Researcher: What surface does the binder cover?

Modeller: A patch of loops, helices and strands on thiamine phosphate synthase from Helicobacter, where hydrophobic side chains lie among charged ones and exposed backbone. The structures and binding outcomes here all come from computation, not measurement.

Researcher: The target sequence is: MKRHIKSYLISDPNLYPKEQKEFCSFYSKILDTYQIDFACYRDKSGQYNLKLLETFLKLNAKYKIPSLINSDYDLAFRLGFDGLHCNSLQIDLIPQAKAKNLLVFFSAHNENELKEAFKKGADAITFSPIFHSPNKGEPLGVEELERIVKNNPHINIIALGGIVSKEQIQKISHIPLFAYASIRYFVS

The starting minibinder, our first template, is: MSEEDELADLLARSLAQIRWIYADPEGRMSPEAQREARRRLVGRVRNRFGEEIARELDRELRRRFPEDLPEGALGYRDLERVVEDWLAARRR

The predicted pose of the binder on its target:
């Protein structure tokens, strides 16, 4: 049996409207245009707007999309997110979030981080950057991604980094990934 | 949205996640996956709706979706059915 690769949307406050009504229209159009299987609200500033978070949660619920928030354990639990996406500095938070029955994703940049996050209980792990991404180091590339996934068949691995086109998604479609993730692909 | 609608929504989202994370493409679940799935369902209900409702769900799950059965004995669709029946019984 074949499984279609799942999609993981990650938001970016620099690409999304900051006003609630405009955000609602913008994000609804994305959800109408693309099939999104998981969605993460990400703002690296750490300054979350509660009205935008609640709009994000309501729209995701309407489309039956699991909602994650980046880094903010307290808001994930208190606002009823389905999960938390831990950044690379939060590996020790994984067991704590799992103990609260959150879905836990983790950002890994090498195979050692990927294996350690899995041992700590992460449900899925992003592996990045696969393609060129601004202000990132050298991309790992499709061949390295394929090697890592084949070496770790028991880990749900999500390809992330520089995925902005259907062509790039097709280049990884033969790899038994759990999902691909993107910020810019969905905001074309 | 009523409390019962919110409970049903939480469980539906949780089941979808369980299907993708803890079940194979055919819906089969290992004994460990069955334990984690039950823990996640009950724990999320406890966190959002309190111990009383969570205990009711846990009791029903342990009765109809017991632990440590061989792989393939019970799967995702059996879990889904237990949860849906339980929700329906509550709405009576």
């Amino acid at each position: 049996m074949k499984r279609h690769i799942k999609s993981y949307l990650i938001s970016d406050p620099n690409l999304y409207p900051k006003e609630q009504k405009e955000f609602c229209s913008f994000y609804s159009k994305i959800l109408d245009t693309y099939q999104i299987d998981f969605a993460c609200y990400r703002d690296k500033s750490g300054q979350y707007n509660l009205k935008l978070l609640e709009t994000f949660l309501k729209l995701n619920a309407k489309y039956k999309i699991p909602s994650l928030i980046n880094s903010d354990y307290d808001l994930a639990f208190r606002l009823g997110f389905d999960g938390l996406h831990c950044n690379s500095l939060q590996i020790d938070l994984i067991p704590q979030a799992k103990a609260k029955n959150l879905l836990v994703f983790f950002s890994a940049h090498n195979e050692n981080e990927l294996k350690e996050a899995f041992k700590k209980g992460a449900d899925a792990i992003t592996f990045s950057p696969i393609f060129h991404s601004p202000n990132k180091g050298e991309p790992l590339g499709v061949e390295e991604l394929e090697r890592i996934v084949k070496n770790n068949p028991h880990i749900n691995i999500i390809a992330l980094g520089g995925i902005v086109s259907k062509e790039q998604i097709q280049k990884i479609s033969h790899i038994p990934l759990f999902a691909y993730a993107s910020i810019r692909y969905f905001v074309s | 949205m009523s409390e019962e609608d919110e409970l049903a929504d939480l469980l539906a989202r949780s089941l979808a996640q369980i299907r993708w994370i803890y079940a194979d493409p055919e819906g089969r679940m290992s004994p460990e996956a069955q334990r984690e799935a039950r823990r996640r369902l009950v724990g999320r209900v406890r966190n959002r709706f309190g111990e009383e409702i969570a205990r009711e769900l846990d009791r029903e799950l342990r009765r109809r979706f017991p632990e440590d059965l061989p792989e393939g004995a019970l799967g995702y669709r059996d879990l889904e059915r237990v949860v849906e029946d339980w929700l329906a019984a509550r709405r009576r």

Each round puts a mutation into the template, the best design so far. What does binder glutamine 17 to alanine do?

Modeller: Gln17, in the first helix, lies against target Pro66 and Asp82 and hydrogen-bonds to the aspartate. The mutation gives a large predicted gain and enters the template. Alanine keeps the Pro66 contact, and binder Arg44 now bonds to the backbone of target Phe81. A small side chain probably lets the helix settle better, outweighing the lost bond.

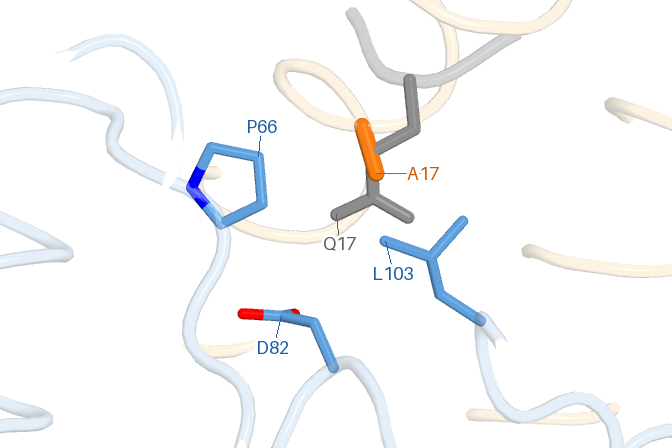
Glutamine 17 to alanine near target Pro66, Asp82 and Leu103, with the old side chain gray, the new one orange and target residues blue. Only one of the repeated predictions is pictured each time, with dashes for its possible hydrogen bonds; some don't hold up in repeat predictions, and the text doesn't count them.

Researcher: And serine 14 to threonine, on the same helix?

Modeller: Ser14 only grazes target Asp82. The variant ranks lower and is dropped. Threonine makes the same faint contact, so the interface offers little explanation, though its branched side chain may suit a helix poorly.

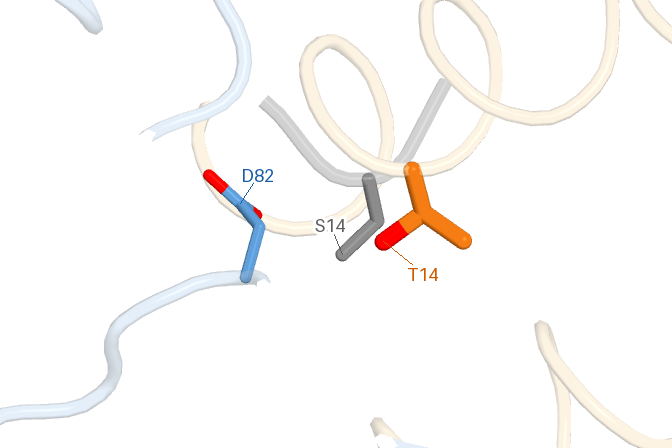
Serine 14 to threonine beside target Asp82.

Researcher: What about arginine 48 to glycine, in the second helix?

Modeller: Arg48 hydrogen-bonds to the backbone of target Arg78. Predicted affinity is about the same, and the template stands. Glycine makes no lasting contact, suggesting that the bond contributes little in this design.

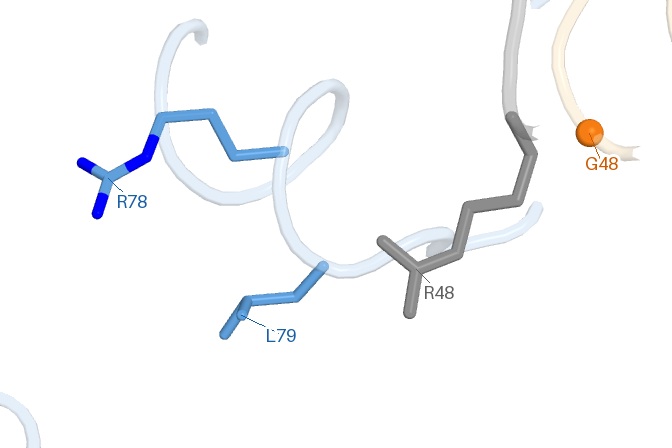
Arginine 48 to glycine near target Arg78 and Leu79.

Researcher: Glutamate 80 to tryptophan?

Modeller: Glu80, in the binder's fourth helix, has no stable contact with the target at this stage. The ranking hardly moves, so glutamate stays. Tryptophan finds no partner either, which probably leaves its large ring with nothing to add.

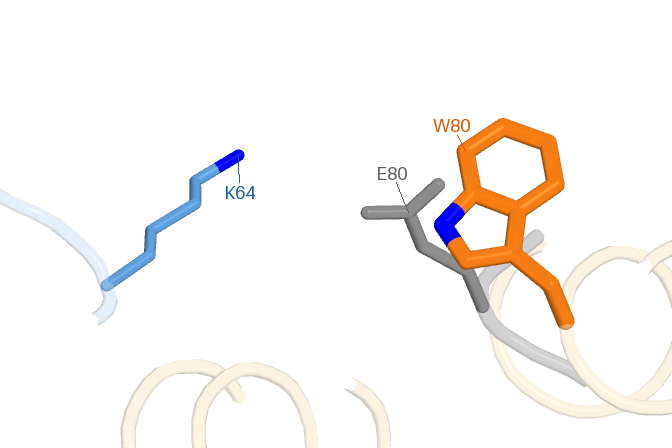
Glutamate 80 to tryptophan near target Lys64.

Researcher: How does arginine 13 to lysine fare?

Modeller: Arg13, in the first helix, touches target Ala61, forms a salt bridge with Asp82 and bonds to the Gly80 backbone. The result is a predicted loss, so arginine is retained. Lysine keeps the bridge and adds contact with target Lys64, Ile65 and Pro66, but loses the backbone bond. Arginine's forked tip seems better able to serve both partners.

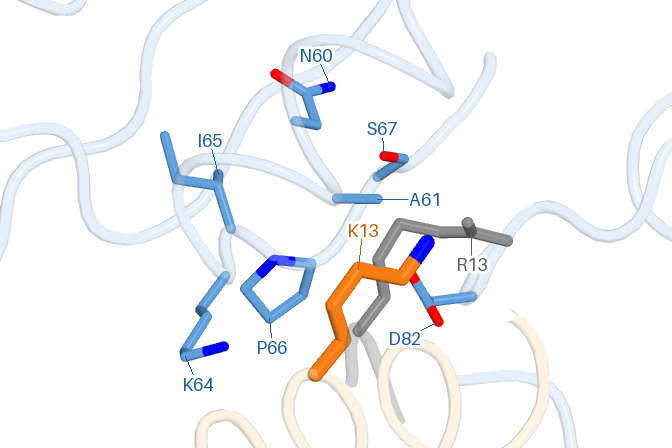
Arginine 13 to lysine among target Ala61, Lys64, Ile65, Pro66 and Asp82.

Researcher: Further along that helix, tryptophan 20 to histidine?

Modeller: Trp20 rests against target Lys6, Phe38 and Phe178. Histidine ranks higher and joins the template. It hydrogen-bonds to Lys6 and touches Asp37 while staying against Phe38. This partly charged spot may prefer a more polar side chain.

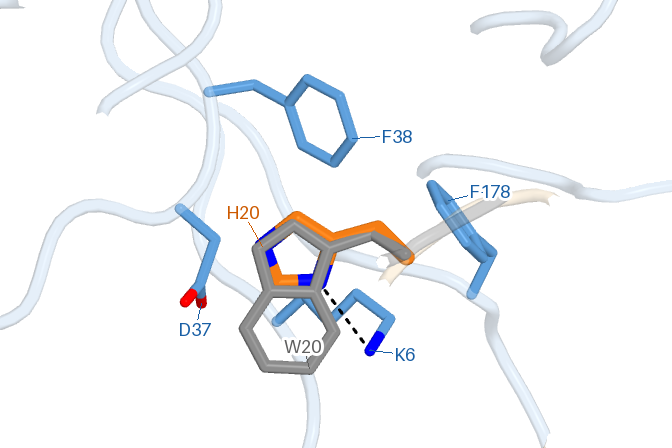
Tryptophan 20 to histidine among target Lys6, Asp37, Phe38 and Phe178.

Researcher: What comes of alanine 33 to glutamate?

Modeller: Ala33 sits in the second helix without a persistent target contact. The prediction is essentially unchanged, and alanine remains. Glutamate only brushes target Lys2, apparently too loosely for the opposite charges to matter.

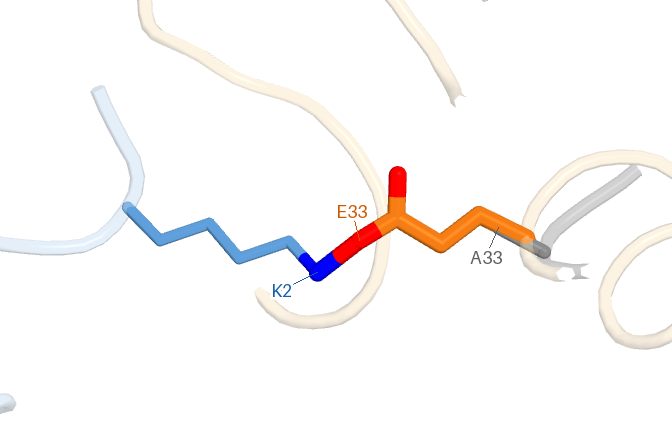
Alanine 33 to glutamate near target Lys2.

Researcher: And histidine 20 to arginine?

Modeller: His20 has its bond to target Lys6 and its contacts with Asp37 and Phe38. The two designs rank about level, so the template keeps histidine. Arginine trades the Lys6 bond for a salt bridge with Asp37 and bonds to the Asp37 and Lys64 backbone. Either set of polar interactions seems to serve.

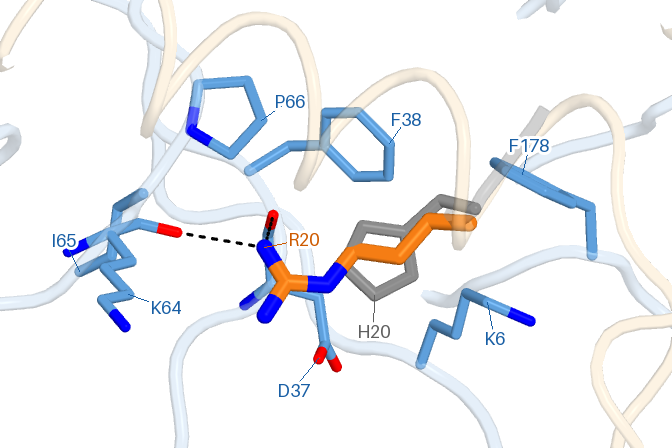
Histidine 20 to arginine among target Lys6, Asp37, Phe38 and Lys64.

Researcher: What does serine 14 to tyrosine do?

Modeller: Ser14 still has just its faint contact with target Asp82. This round brings a predicted gain, and tyrosine is carried forward. It lies against target Leu103 and hydrogen-bonds to the Asn101 backbone, a reach that serine and threonine lack and that plausibly explains the result. Elsewhere, binder Asp9 gains a salt bridge with target Lys58, while binder Arg44 loses one with Asp82.

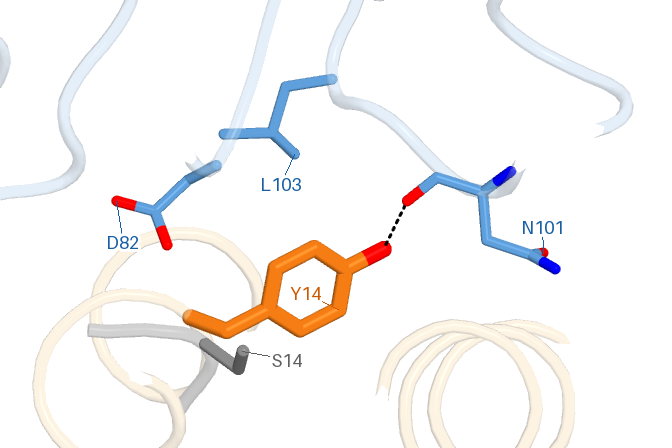
Serine 14 to tyrosine near target Asp82, Asn101 and Leu103.

Researcher: Arginine 44 to threonine?

Modeller: From the second helix, Arg44 bonds to the backbone of target Phe81 and leans on Asn101. Predicted affinity is far lower, and the mutation is discarded. Threonine scarcely reaches Asn101, the backbone bond disappears, and binder Asp9 loses its bridge to target Lys58. The long arginine probably anchors the whole arrangement.

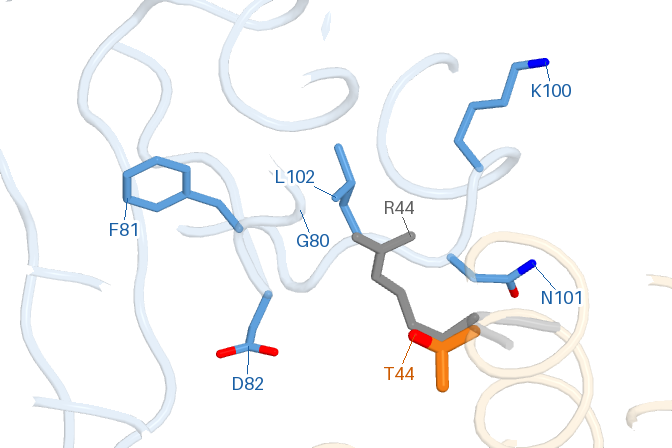
Arginine 44 to threonine near target Phe81, Asp82 and Asn101.

Researcher: How about alanine 17 to tryptophan?

Modeller: Ala17 now sits against target Pro66 and Leu103. The variant ranks far lower, so alanine stays. Tryptophan touches both and adds Phe38, but binder Asp9 loses its hold on target Lys58 and Ala61, and binder Arg13 its bond to the Leu57 backbone. The ring likely displaces the helix, consistent with alanine also outranking glutamine.

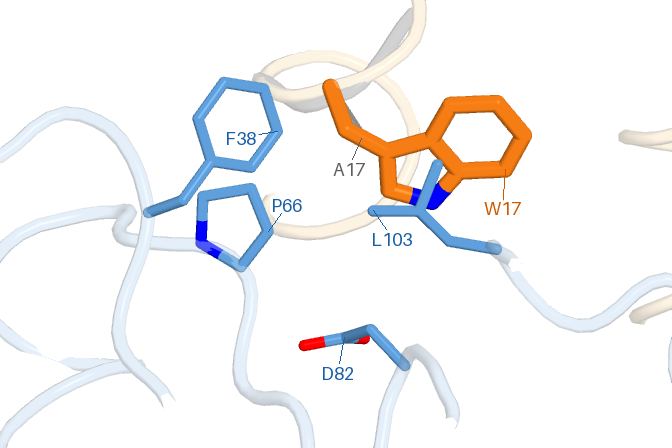
Alanine 17 to tryptophan among target Phe38, Pro66 and Leu103.

Researcher: And alanine 12 to lysine?

Modeller: Ala12, in the first helix, lightly touches target Ala61 and Lys64. There is no clear predicted change, and the template is unaltered. Lysine stays just as peripheral. A salt bridge between binder Glu80 and target Lys64 disappears, at little apparent cost.

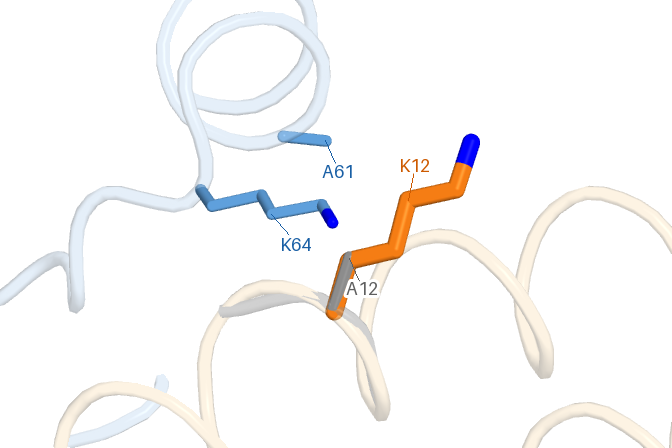
Alanine 12 to lysine near target Ala61 and Lys64.

Researcher: What of glutamate 80 to lysine?

Modeller: In this template Glu80 pairs with target Lys64. Reversing the charge gives a predicted loss, so glutamate is kept. Lysine puts a positive charge close to Lys64, and binder Asp9 also loses its bridge to target Lys58. Repulsion may matter more than the missing Glu80 bridge, since neutral tryptophan is tolerated in an earlier template and the previous round loses that bridge harmlessly.

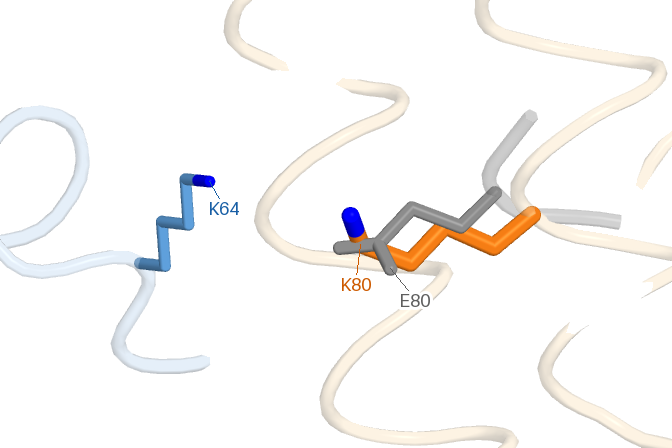
Glutamate 80 to lysine beside target Lys64.

Researcher: Arginine 40 to glutamate?

Modeller: Arg40, in the second helix, forms a salt bridge with target Asp123 and bonds to the Leu102 backbone, despite lying near the positive Lys98. Glutamate ranks lower and is set aside. It pairs with Lys98, but faces Asp123 with a like charge and loses the backbone bond. With both charges nearby, that bond may tip the balance toward arginine.

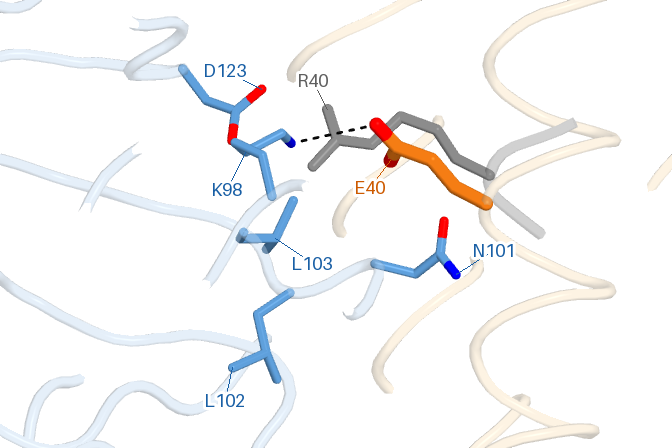
Arginine 40 to glutamate near target Lys98, Leu102 and Asp123.

Researcher: And its neighbour, arginine 39 to serine?

Modeller: Arg39 only skims target Asn101 in this template. Predicted affinity holds roughly steady, and arginine stays. Serine is equally marginal there, so the position seems to contribute little.

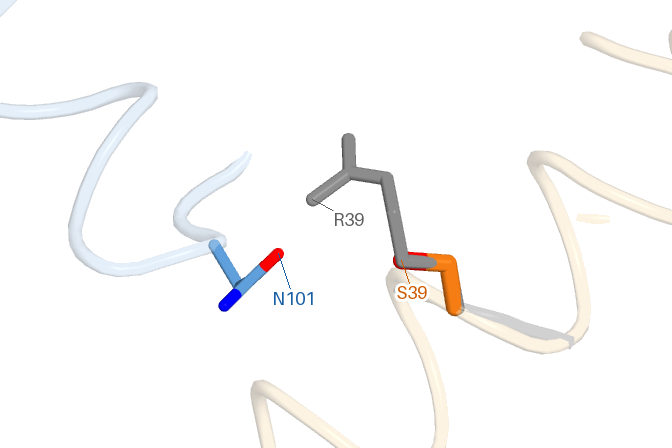
Arginine 39 to serine near target Asn101.

Researcher: What happens with isoleucine 21 to tyrosine?

Modeller: Ile21, in the first helix, rests on target Asp123. The outcome is a large predicted loss, and the template keeps isoleucine. Tyrosine adds contact with target Phe38, Leu103 and Phe178 and bonds to Asn156 and the Asp123 backbone, while binder Asn47 and Arg48 lose bonds to target Asn101 and Arg78. The richer local contacts do not explain the drop, though the ring may strain the fit elsewhere.

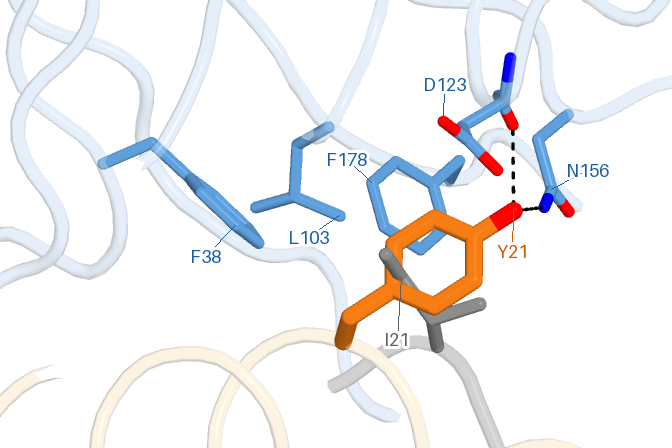
Isoleucine 21 to tyrosine among target Phe38, Leu103, Asp123, Asn156 and Phe178.

Researcher: Which design is best overall?

Modeller: The one combining glutamine 17 to alanine, tryptophan 20 to histidine and serine 14 to tyrosine. It ranks far higher than the start, with a confidently predicted interface.

Its sequence is: MSEEDELADLLARYLAAIRHIYADPEGRMSPEAQREARRRLVGRVRNRFGEEIARELDRELRRRFPEDLPEGALGYRDLERVVEDWLAARRR

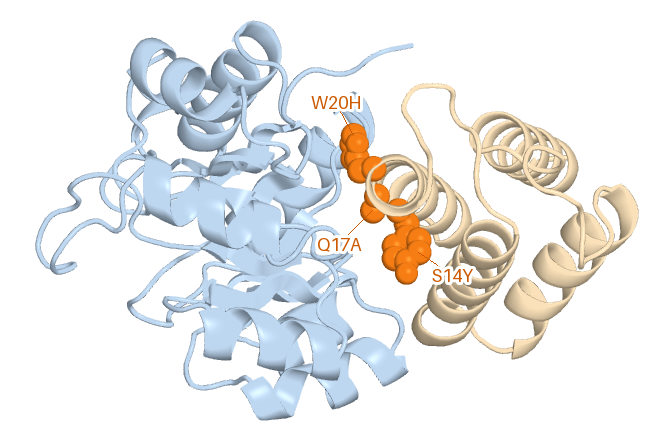
The whole final complex, with the target pale blue, the binder pale orange and side chains that differ from the start as orange spheres.

Researcher: So what does this target want from a binder?

Modeller: The predictions favor a close-fitting first helix, with a small side chain at binder position 17 over target Pro66 and Leu103, and tyrosine at 14 reaching Leu103 and the Asn101 backbone. Position 20 does best with a polar side chain, histidine or arginine, beside target Lys6, Asp37 and Phe38. Arginines at binder positions 13, 40 and 44 appear to carry much of the interface by bonding to target backbone, with Arg13 also pairing with target Asp82 and Arg40 with Asp123.

Binder positions 12, 33, 39 and 48 tolerate the mutations tried. The predictions argue against bulky rings at 17 and 21, threonine at 14, a positive charge at 80 facing target Lys64, and giving up the anchoring arginines, even when the replacement touches more of the target.